# A nanobody against LD-carboxypeptidase, side chain by side chain

Let's begin with a proline. It sits in a surface loop of an LD-carboxypeptidase from Actinomycetes, offering a rigid, nonpolar ring beside a helix that carries an arginine, aspartates and alanines. This is the site our nanobody faces.

Here is the target: MESLRYPPKPRPGDRVAVVSPSAGLPAVFPHVYELGLRRLREEFGLEPVEYPTTRALGADPRDRARDVTAAFADPTVTAVLATVGGTT

And here is the starting binder: QVQLVESGGGLVQVGGSLRLSCVVSGSFHGLGWLGWYRQAPGKRREMVADILGESNTLYAGSVKGRFTISRDNAKKTSYLQMNNVKPEDTGVYYCRLLYSNEYWGQGTQVTVSS

The predicted pose of the binder on its target:
């Protein structure tokens, strides 16, 4: 899974949003997703924040877009990471 | 089981105010969109206002500046303050909670009279 990067680099303890802007891949590959969250916490010391459609298999694309908008608008969020299965 | 109960609907004069409430009951723990949608006869259901957490709000353009959504997490309640209402605000107002699943209330009628 590919993640978005944001300068400056997040620090340990920082909150990072995890959103699914195009598809609910965490619902399809829950074990891979759980390992990714574990790496964020244990290897990078980050606090992942899941949004209402992050794990939703069949969410309306407009709700996924609302999650993304909310993540970028939240001043307590240092970075926004996308759960993507590819470039398209 | 999550349940949503709307209240506060009714008849209101043009230019008046009305406050809608939506109480969420059952076992729900998480960050969810808790908002308001409306449907006029013969029209699609449309988003009116939505809120995530305490302050992340979205409004339809037609209600911006007139309606205010707020949320009291201790009471598990969403509020829609409707000010300066117009005839086009008439419709059935539905509370919606989105967190992985989508939950709807049964709706409350708002009728704006001239």
């Amino acid at each position: 899974m590919e993640s978005l990067r944001y300068p400056p680099k997040p620090r340990p303890g920082d909150r990072v949003a995890v959103v699914s802007p195009s598809a609910g891949l965490p619902a399809v590959f829950p074990h891979v997703y759980e390992l990714g969250l574990r790496r964020l916490r244990e290897e990078f010391g980050l606090e992942p924040v899941e949004y209402p459609t992050t794990r939703a298999l069949g969410a309306d694309p407009r709700d996924r877009a609302r999650d993304v908008t909310a993540a970028f608008a939240d001043p307590t969020v240092t970075a926004v990471l996308a759960t993507v299965g590819g470039t398209t | 089981q999550v349940q949503l109960v709307e209240s506060g609907g009714g008849l209101v004069q043009v230019g008046g105010s009305l406050r809608l409430s939506c109480v969420v009951s059952g076992s729900f723990h998480g960050l969810g969109w808790l908002g308001w949608y409306r449907q006029a006869p013969g029209k699609r259901r449309e988003m009116v206002a939505d809120i995530l957490g305490e302050s992340n709000t979205l409004y339809a353009g037609s209600v911006k500046g007139r309606f205010t959504i707020s949320r009291d997490n201790a009471k598990k309640t969403s509020y829609l303050q409707m000010n300066n209402v117009k005839p086009e605000d008439t419709g059935v107002y539905y509370c919606r909670l989105l967190y992985s699943n989508e939950y709807w209330g049964q709706g409350t009628q708002v009728t704006v009279s001239s």

Every structure we discuss is predicted, and every outcome comes from comparing computed interfaces, with nothing measured. Numbering runs sequentially along each chain and follows no antibody scheme.

The proline is target Pro52, and all three binding loops reach it: CDR1 through Trp33, CDR2 through Leu52, and CDR3 through Leu98, Tyr99 and Ser100. On the helix, target Asp63 forms a salt bridge with binder Arg96, and target Arg66 hydrogen-bonds to Tyr37 of the binder's framework. We compare each candidate with the best design so far, which we call the baseline.

## Where the binding loops meet Pro52 and Arg66

Our first candidate combines Leu31Asn and Trp33Tyr in CDR1. Leu31 only grazes the target from Val49 to Pro52. Trp33 rests against target Pro52, Arg66 and Ala70, and hydrogen-bonds to Asp67. With these mutations in place, predicted binding is stronger than for the baseline, so both carry forward.

Tyr33 keeps Pro52 and Arg66 and bonds to both the side chain and backbone of Asp67, although binder Asn56 loses its hold on Ala70 and binder Leu98 slips off Pro52. The added hydrogen bonding may help, as may replacing a poorly buried leucine, but we cannot separate the two.

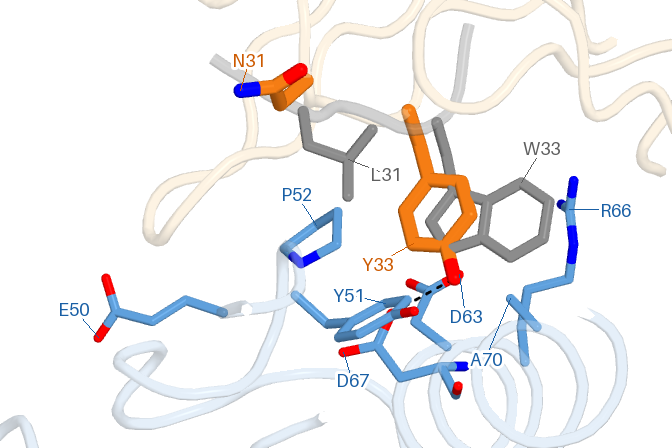
Trp33Tyr and Leu31Asn, with old side chains in gray, new ones in orange and target residues, including Pro52, Arg66 and Asp67, in blue. Dashes in these pictures mark polar contacts in a single prediction; the text counts only contacts that most of the models share.

Now take Asn56Tyr and Leu58Asp in CDR2. Asn56 just brushes target Arg66 and Ala70, while Leu58 leans on Arg66. From what the model says, the pair likely has no effect on binding, and the baseline stays. Tyr56 lies against target Thr69 and Ala70, and Asp58 forms a salt bridge with Arg66. Charged groups must shed water to pair up, which may be why attractive-looking contacts bring no net gain.

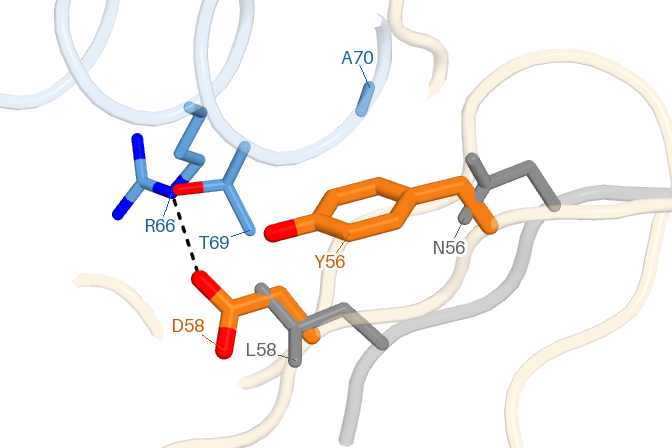
Asn56Tyr and Leu58Asp beside target Arg66, Thr69 and Ala70.

Suppose we pair Leu58Asp with Ser100Leu in CDR3. Leu58 contacts target Arg66, and Ser100 makes a backbone-to-backbone hydrogen bond with Pro52. The predicted binding outlook is strongly negative. The model cannot place this binder with confidence, so we have no new contacts to read. Since Asp58 is tolerated in the previous candidate, suspicion falls on the bulkier Leu100, though it is not tested alone.

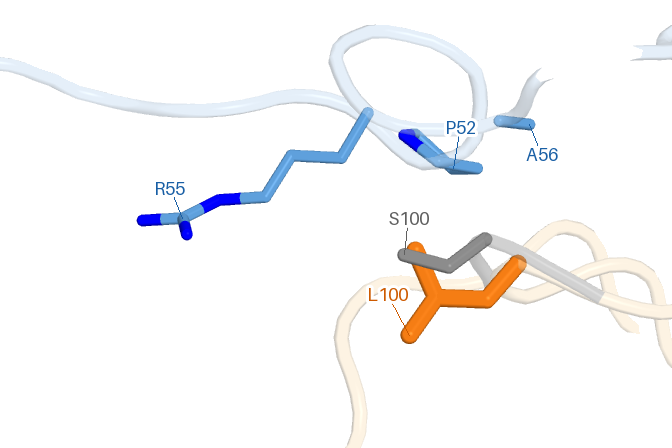
Ser100Leu beside target Pro52, Arg55 and Ala56.

Next comes Tyr33Asp by itself. The tyrosine lies against target Pro52 and Arg66 and hydrogen-bonds to Asp67. Computed affinity for the target worsens sharply, and no reliable complex emerges. Aspartate probably fails twice over: it has no ring to cover the proline, and it brings negative charge toward target Asp63 and Asp67.

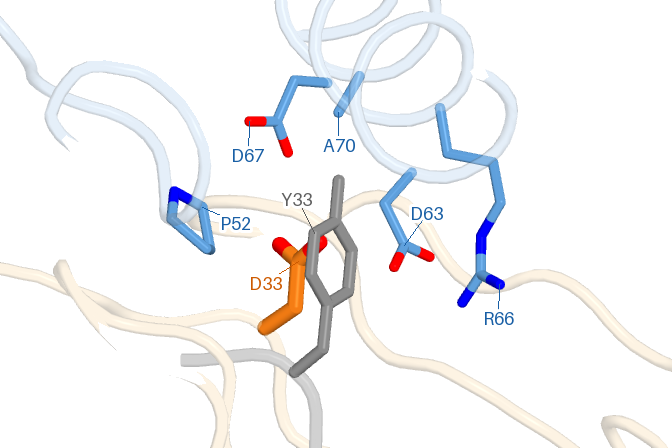
Tyr33Asp among target Pro52, Asp63, Arg66 and Asp67.

Consider Asp50Glu with Ser100Met. Asp50, in CDR2, forms a salt bridge with target Arg66, and Ser100 holds the backbone of Pro52. With this pair in place, modelled binding is weaker than for the baseline. Both interactions survive, and Met100 even gains contact with target Arg55, but the longer Glu50 comes close to target Asp63. Repulsion between those acids is a plausible cost, and the long methionine may add another.

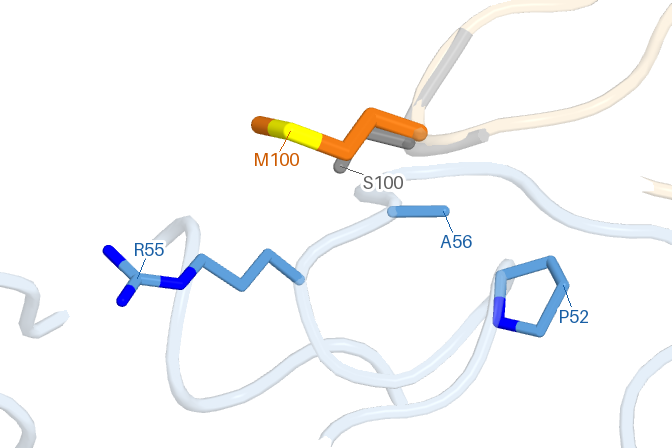
Ser100Met beside target Pro52, Arg55 and Ala56.

## The surface between Pro52 and the aspartates

Here we have Tyr33Leu and Leu58Tyr. Tyr33 spans target Pro52, Arg66 and Asp67, and Leu58 also rests on Arg66. According to the model, the combination likely diminishes binding.

Tyr58 keeps the arginine contact. Leu33 touches Pro52 and Asp63, but lets go of Arg66 and cannot hydrogen-bond to Asp67. Contacts appear elsewhere, including a bond from binder Asn31 to the backbone of target Glu50, yet they seem not to repay the loss of the aromatic ring and its polar tip.

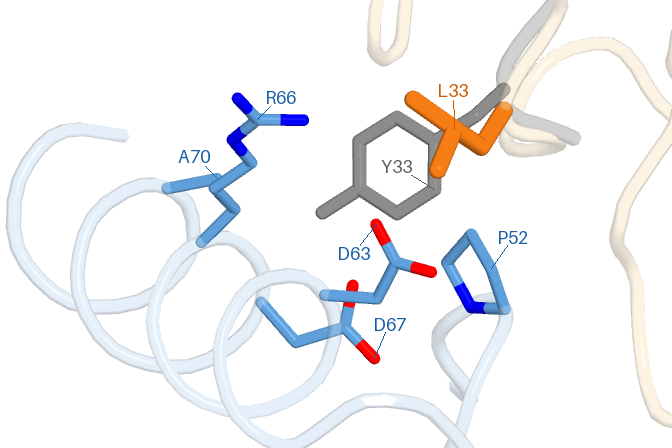
Tyr33Leu among target Pro52, Asp63, Arg66 and Asp67.

What about Tyr33Arg with Ser100Leu? Both outgoing residues meet target Pro52, the serine through its backbone and the tyrosine while also engaging Arg66 and Asp67. The computed outlook for binding is very poor, with no trustworthy placement. You might expect arginine to suit the target's aspartates, but it would also lie near the positive Arg66. Leu100 has appeared in another much weaker prediction, so either mutation could be responsible.

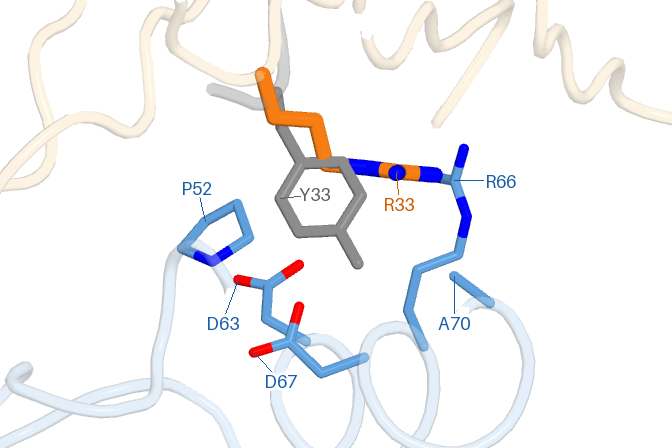
Tyr33Arg, overlaid on the earlier design's pose, near target Pro52, Asp63, Arg66 and Asp67.

Turn to Leu98His, a single mutation in CDR3, where the baseline's leucine sits against target Asp63. Predicted affinity falls steeply, and the model no longer settles on a binding arrangement. Histidine is flatter and more polar than leucine, so I infer that this spot depends on a snug nonpolar fit, despite the neighbouring acid.

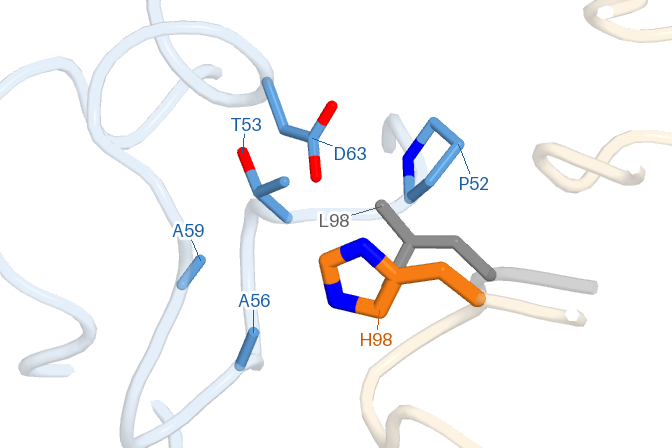
Leu98His near target Pro52, Thr53, Ala56 and Asp63.

The next candidate changes every binding loop, with Tyr33Met, Leu52Trp and Tyr99Arg. All three old residues touch target Pro52; Leu52 also meets Tyr51, and Tyr33 meets Arg66 and Asp67. The model suggests that these mutations greatly diminish binding, and it offers no dependable structure. Removing aromatic rings around the proline while adding bulk at position 52 could spoil the fit in several ways.

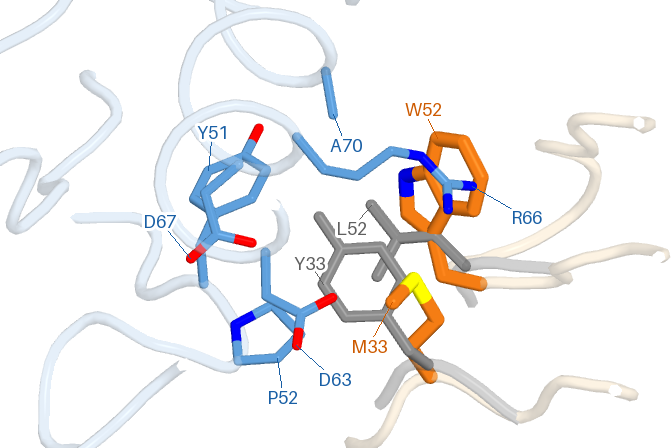
Tyr33Met and Leu52Trp, overlaid on the earlier design's pose, near target Tyr51, Pro52, Arg66 and Asp67.

Now we go smaller, with Tyr33Val, Asp50Ser and Leu52Ala. Tyr33 links target Pro52 to the helix, Asp50 pairs with Arg66, and Leu52 covers Tyr51 and Pro52. The modelled binding outlook is heavily negative, and the binder's position is uncertain. These short side chains presumably give up packing, hydrogen bonding and charge pairing together, though we cannot apportion the damage.

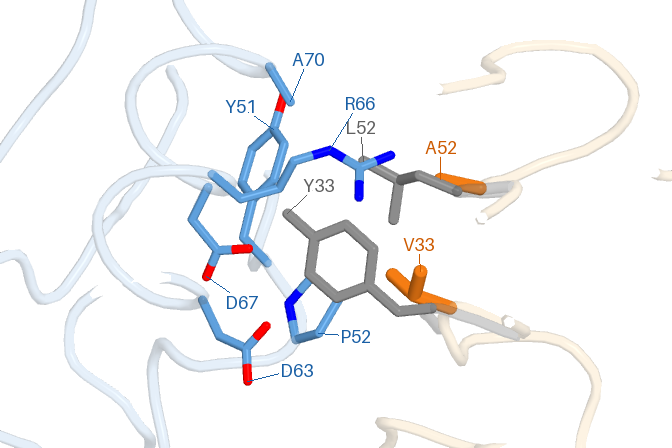
Tyr33Val and Leu52Ala, overlaid on the earlier design's pose, near target Tyr51, Pro52, Arg66 and Asp67.

## The edges at Ala70 and Arg55

Our baseline is still the design with Asn31 and Tyr33, and to it we apply Tyr33Trp, Asn56Tyr and Ser100Thr. Tyr33 engages target Pro52, Arg66 and Asp67, Asn56 skims Arg66 and Ala70, and Ser100 bonds to the Pro52 backbone. The predicted binding outlook is positive, and this candidate becomes the baseline.

Trp33, the starting residue again, reaches target Ala70 while still bonding to Asp67. Tyr56 covers Ala70 and Ala73, whose small side chains leave room for a ring to lie against the helix. Thr100 keeps the backbone bond and adds contact with Arg55. Broader packing is a likely explanation, but the credit belongs to the set.

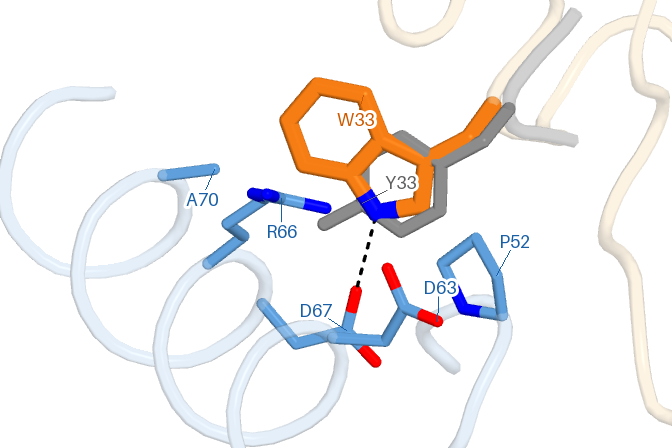
Tyr33Trp among target Pro52, Arg66, Asp67 and Ala70.

From there, take Tyr56Phe, Tyr99Phe and Thr100Gly, each of which removes a hydroxyl. Tyr56 rests on target Ala70 and Ala73, Tyr99 on Pro52, and Thr100 touches Arg55 while bonding to Pro52. Expected affinity for the target worsens.

The phenylalanines actually reach further, Phe56 to target Thr69 and Phe99 to Glu50 and Tyr51. Gly100 retains the backbone bond but loses Arg55. That loss, a floppier CDR3 or the missing hydroxyls could each contribute.

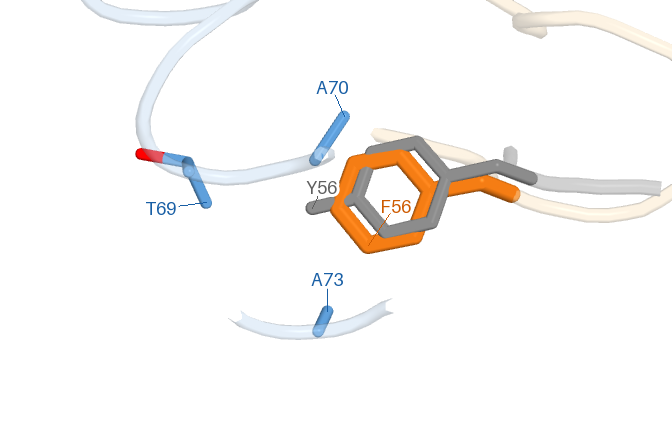
Tyr56Phe beside target Thr69, Ala70 and Ala73.

Let's look at Thr100Tyr alone. The threonine, remember, bonds to the backbone of target Pro52 and leans on Arg55. With tyrosine in place, computed binding is weaker than for the baseline. Tyr100 keeps both interactions and also presses against Pro52, so the contacts do not explain the result. Together with the leucine and methionine candidates, it suggests that large side chains are hard to accommodate here.

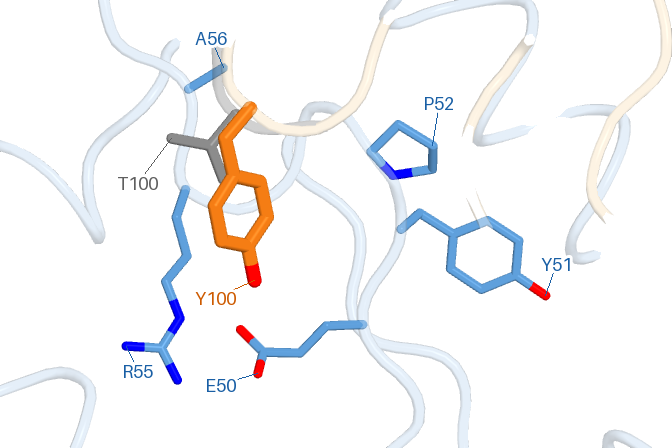
Thr100Tyr near target Tyr51, Pro52 and Arg55.

Another candidate combines Asn31Tyr, Tyr56Glu and Leu58Ile. Asn31 lightly touches target Pro52, Tyr56 covers Ala70 and Ala73, and Leu58 meets Arg66. From what the model says, this set likely diminishes binding by a wide margin.

Tyr31 gains contact with target Val49 and Tyr51, Ile58 stays on Arg66, and Glu56 keeps Ala70 but loses Ala73. A carboxylate is a poor partner for alanine methyl groups, which may account for part of the drop, but the other mutations remain suspects too.

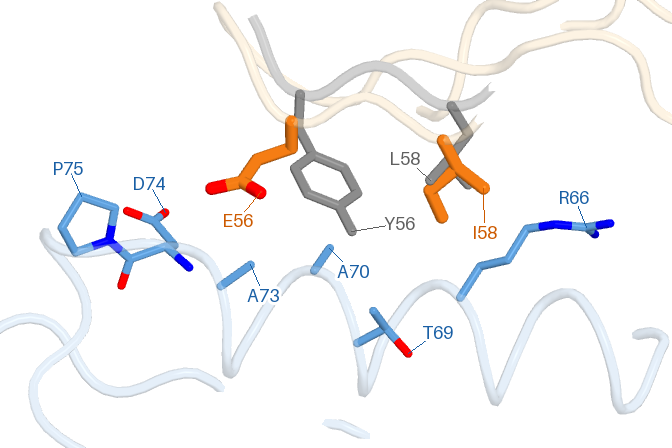
Tyr56Glu and Leu58Ile near target Arg66, Thr69, Ala70 and Ala73.

## Around Arg66 and the CDR1 loop

Now we see Leu58Asp on its own, replacing the leucine that lies along target Arg66. The predicted binding outlook is neutral, so the baseline keeps leucine. Asp58 again forms the salt bridge. Arginine offers both a hydrocarbon stem and a charged tip, and from this position nonpolar contact and charge pairing appear to be worth about the same.

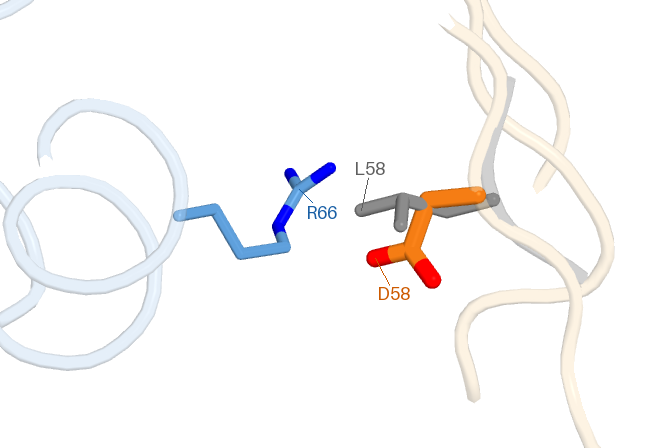
Leu58Asp beside target Arg66.

Then we combine Trp33Tyr, Tyr56Phe and Leu58Asp. Trp33 contacts target Pro52, Arg66, Asp67 and Ala70, Tyr56 lies on Ala70 and Ala73, and Leu58 on Arg66. Modelled affinity is maintained, and the baseline stands.

Tyr33 hydrogen-bonds to Asp67 and the helix backbone, Phe56 adds contact with Arg66 and Thr69, and Asp58 pairs with Arg66. Meanwhile, binder Tyr37 loses its bond to Arg66, and binder Asp50 approaches the like-charged target Asp63. Gains and losses may cancel, or these aromatic residues may simply be near equivalents.

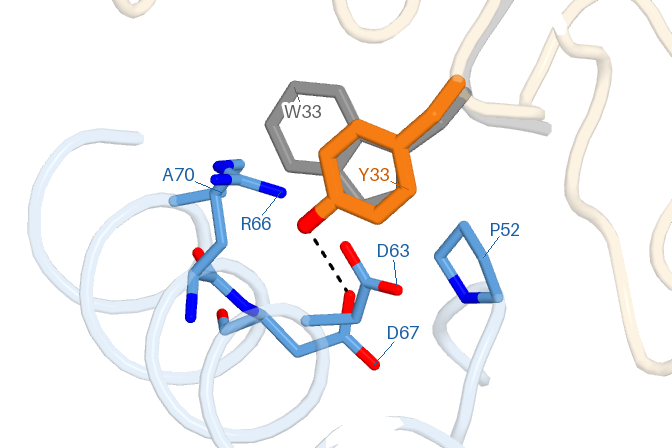
Trp33Tyr among target Pro52, Asp63, Arg66 and Asp67.

Consider Gly32Ser in CDR1, where the glycine makes only glancing contact with target Pro52. With serine in place, predicted binding is stronger than for the baseline, and the mutation is kept.

Ser32 itself still hardly meets the proline, so look at its neighbours. Binder Asn31 now bonds to the backbone of target Glu50, and binder Tyr99 both rests against that glutamate and hydrogen-bonds to it. In exchange, Trp33 leaves target Ala70 and Tyr37 loses its bond to Arg66. Serine restricts the backbone more than glycine does, so it probably acts by shaping the loop.

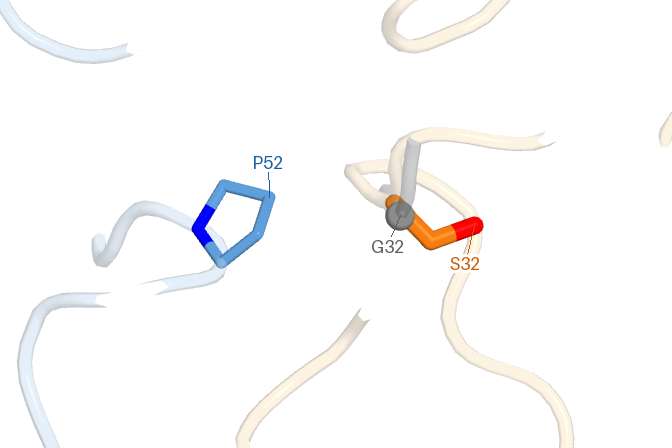
Gly32Ser beside target Pro52.

## The whole interface

That candidate is the best of the series, with a confidently modelled interface and far stronger predicted binding than the start. It carries Leu31Asn, Gly32Ser, Asn56Tyr and Ser100Thr.

Here is its sequence: QVQLVESGGGLVQVGGSLRLSCVVSGSFHGNSWLGWYRQAPGKRREMVADILGESYTLYAGSVKGRFTISRDNAKKTSYLQMNNVKPEDTGVYYCRLLYTNEYWGQGTQVTVSS

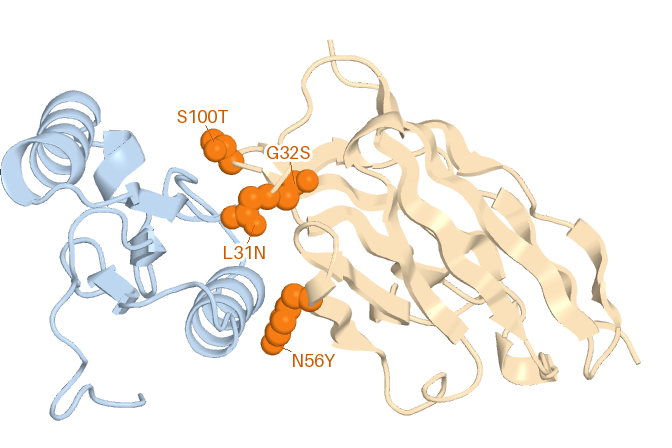
The final complex, with the target in pale blue, the binder in pale orange and side chains that differ from the start as orange spheres.

So what does this target want from a binder? At the centre, the predictions favor an aromatic hydrogen-bond donor at binder position 33, tryptophan or tyrosine, that covers target Pro52 and Arg66 and reaches Asp67. They favor keeping binder Leu52, Leu98 and Tyr99 around the proline. The best design also retains salt bridges from binder Asp50 to Arg66 and from binder Arg96 to Asp63, although Arg96 is never varied.

At the edges, they favor serine at binder position 32, which comes with Asn31 and Tyr99 engaging target Glu50. Largely on the evidence of combined mutations, they also favor an aromatic ring at 56 over the helix alanines and a compact threonine or serine at 100. Position 58 accepts either leucine or aspartate.

The clearest things to avoid are aspartate at 33, histidine at 98 and tyrosine at 100, each of which lowers predicted binding by itself. Be wary, too, of other nonaromatic residues at 33, glutamate at 50 or 56, a much larger or smaller residue at 52, and leucine, methionine or glycine at 100, all of which appear only in combinations predicted to bind more weakly.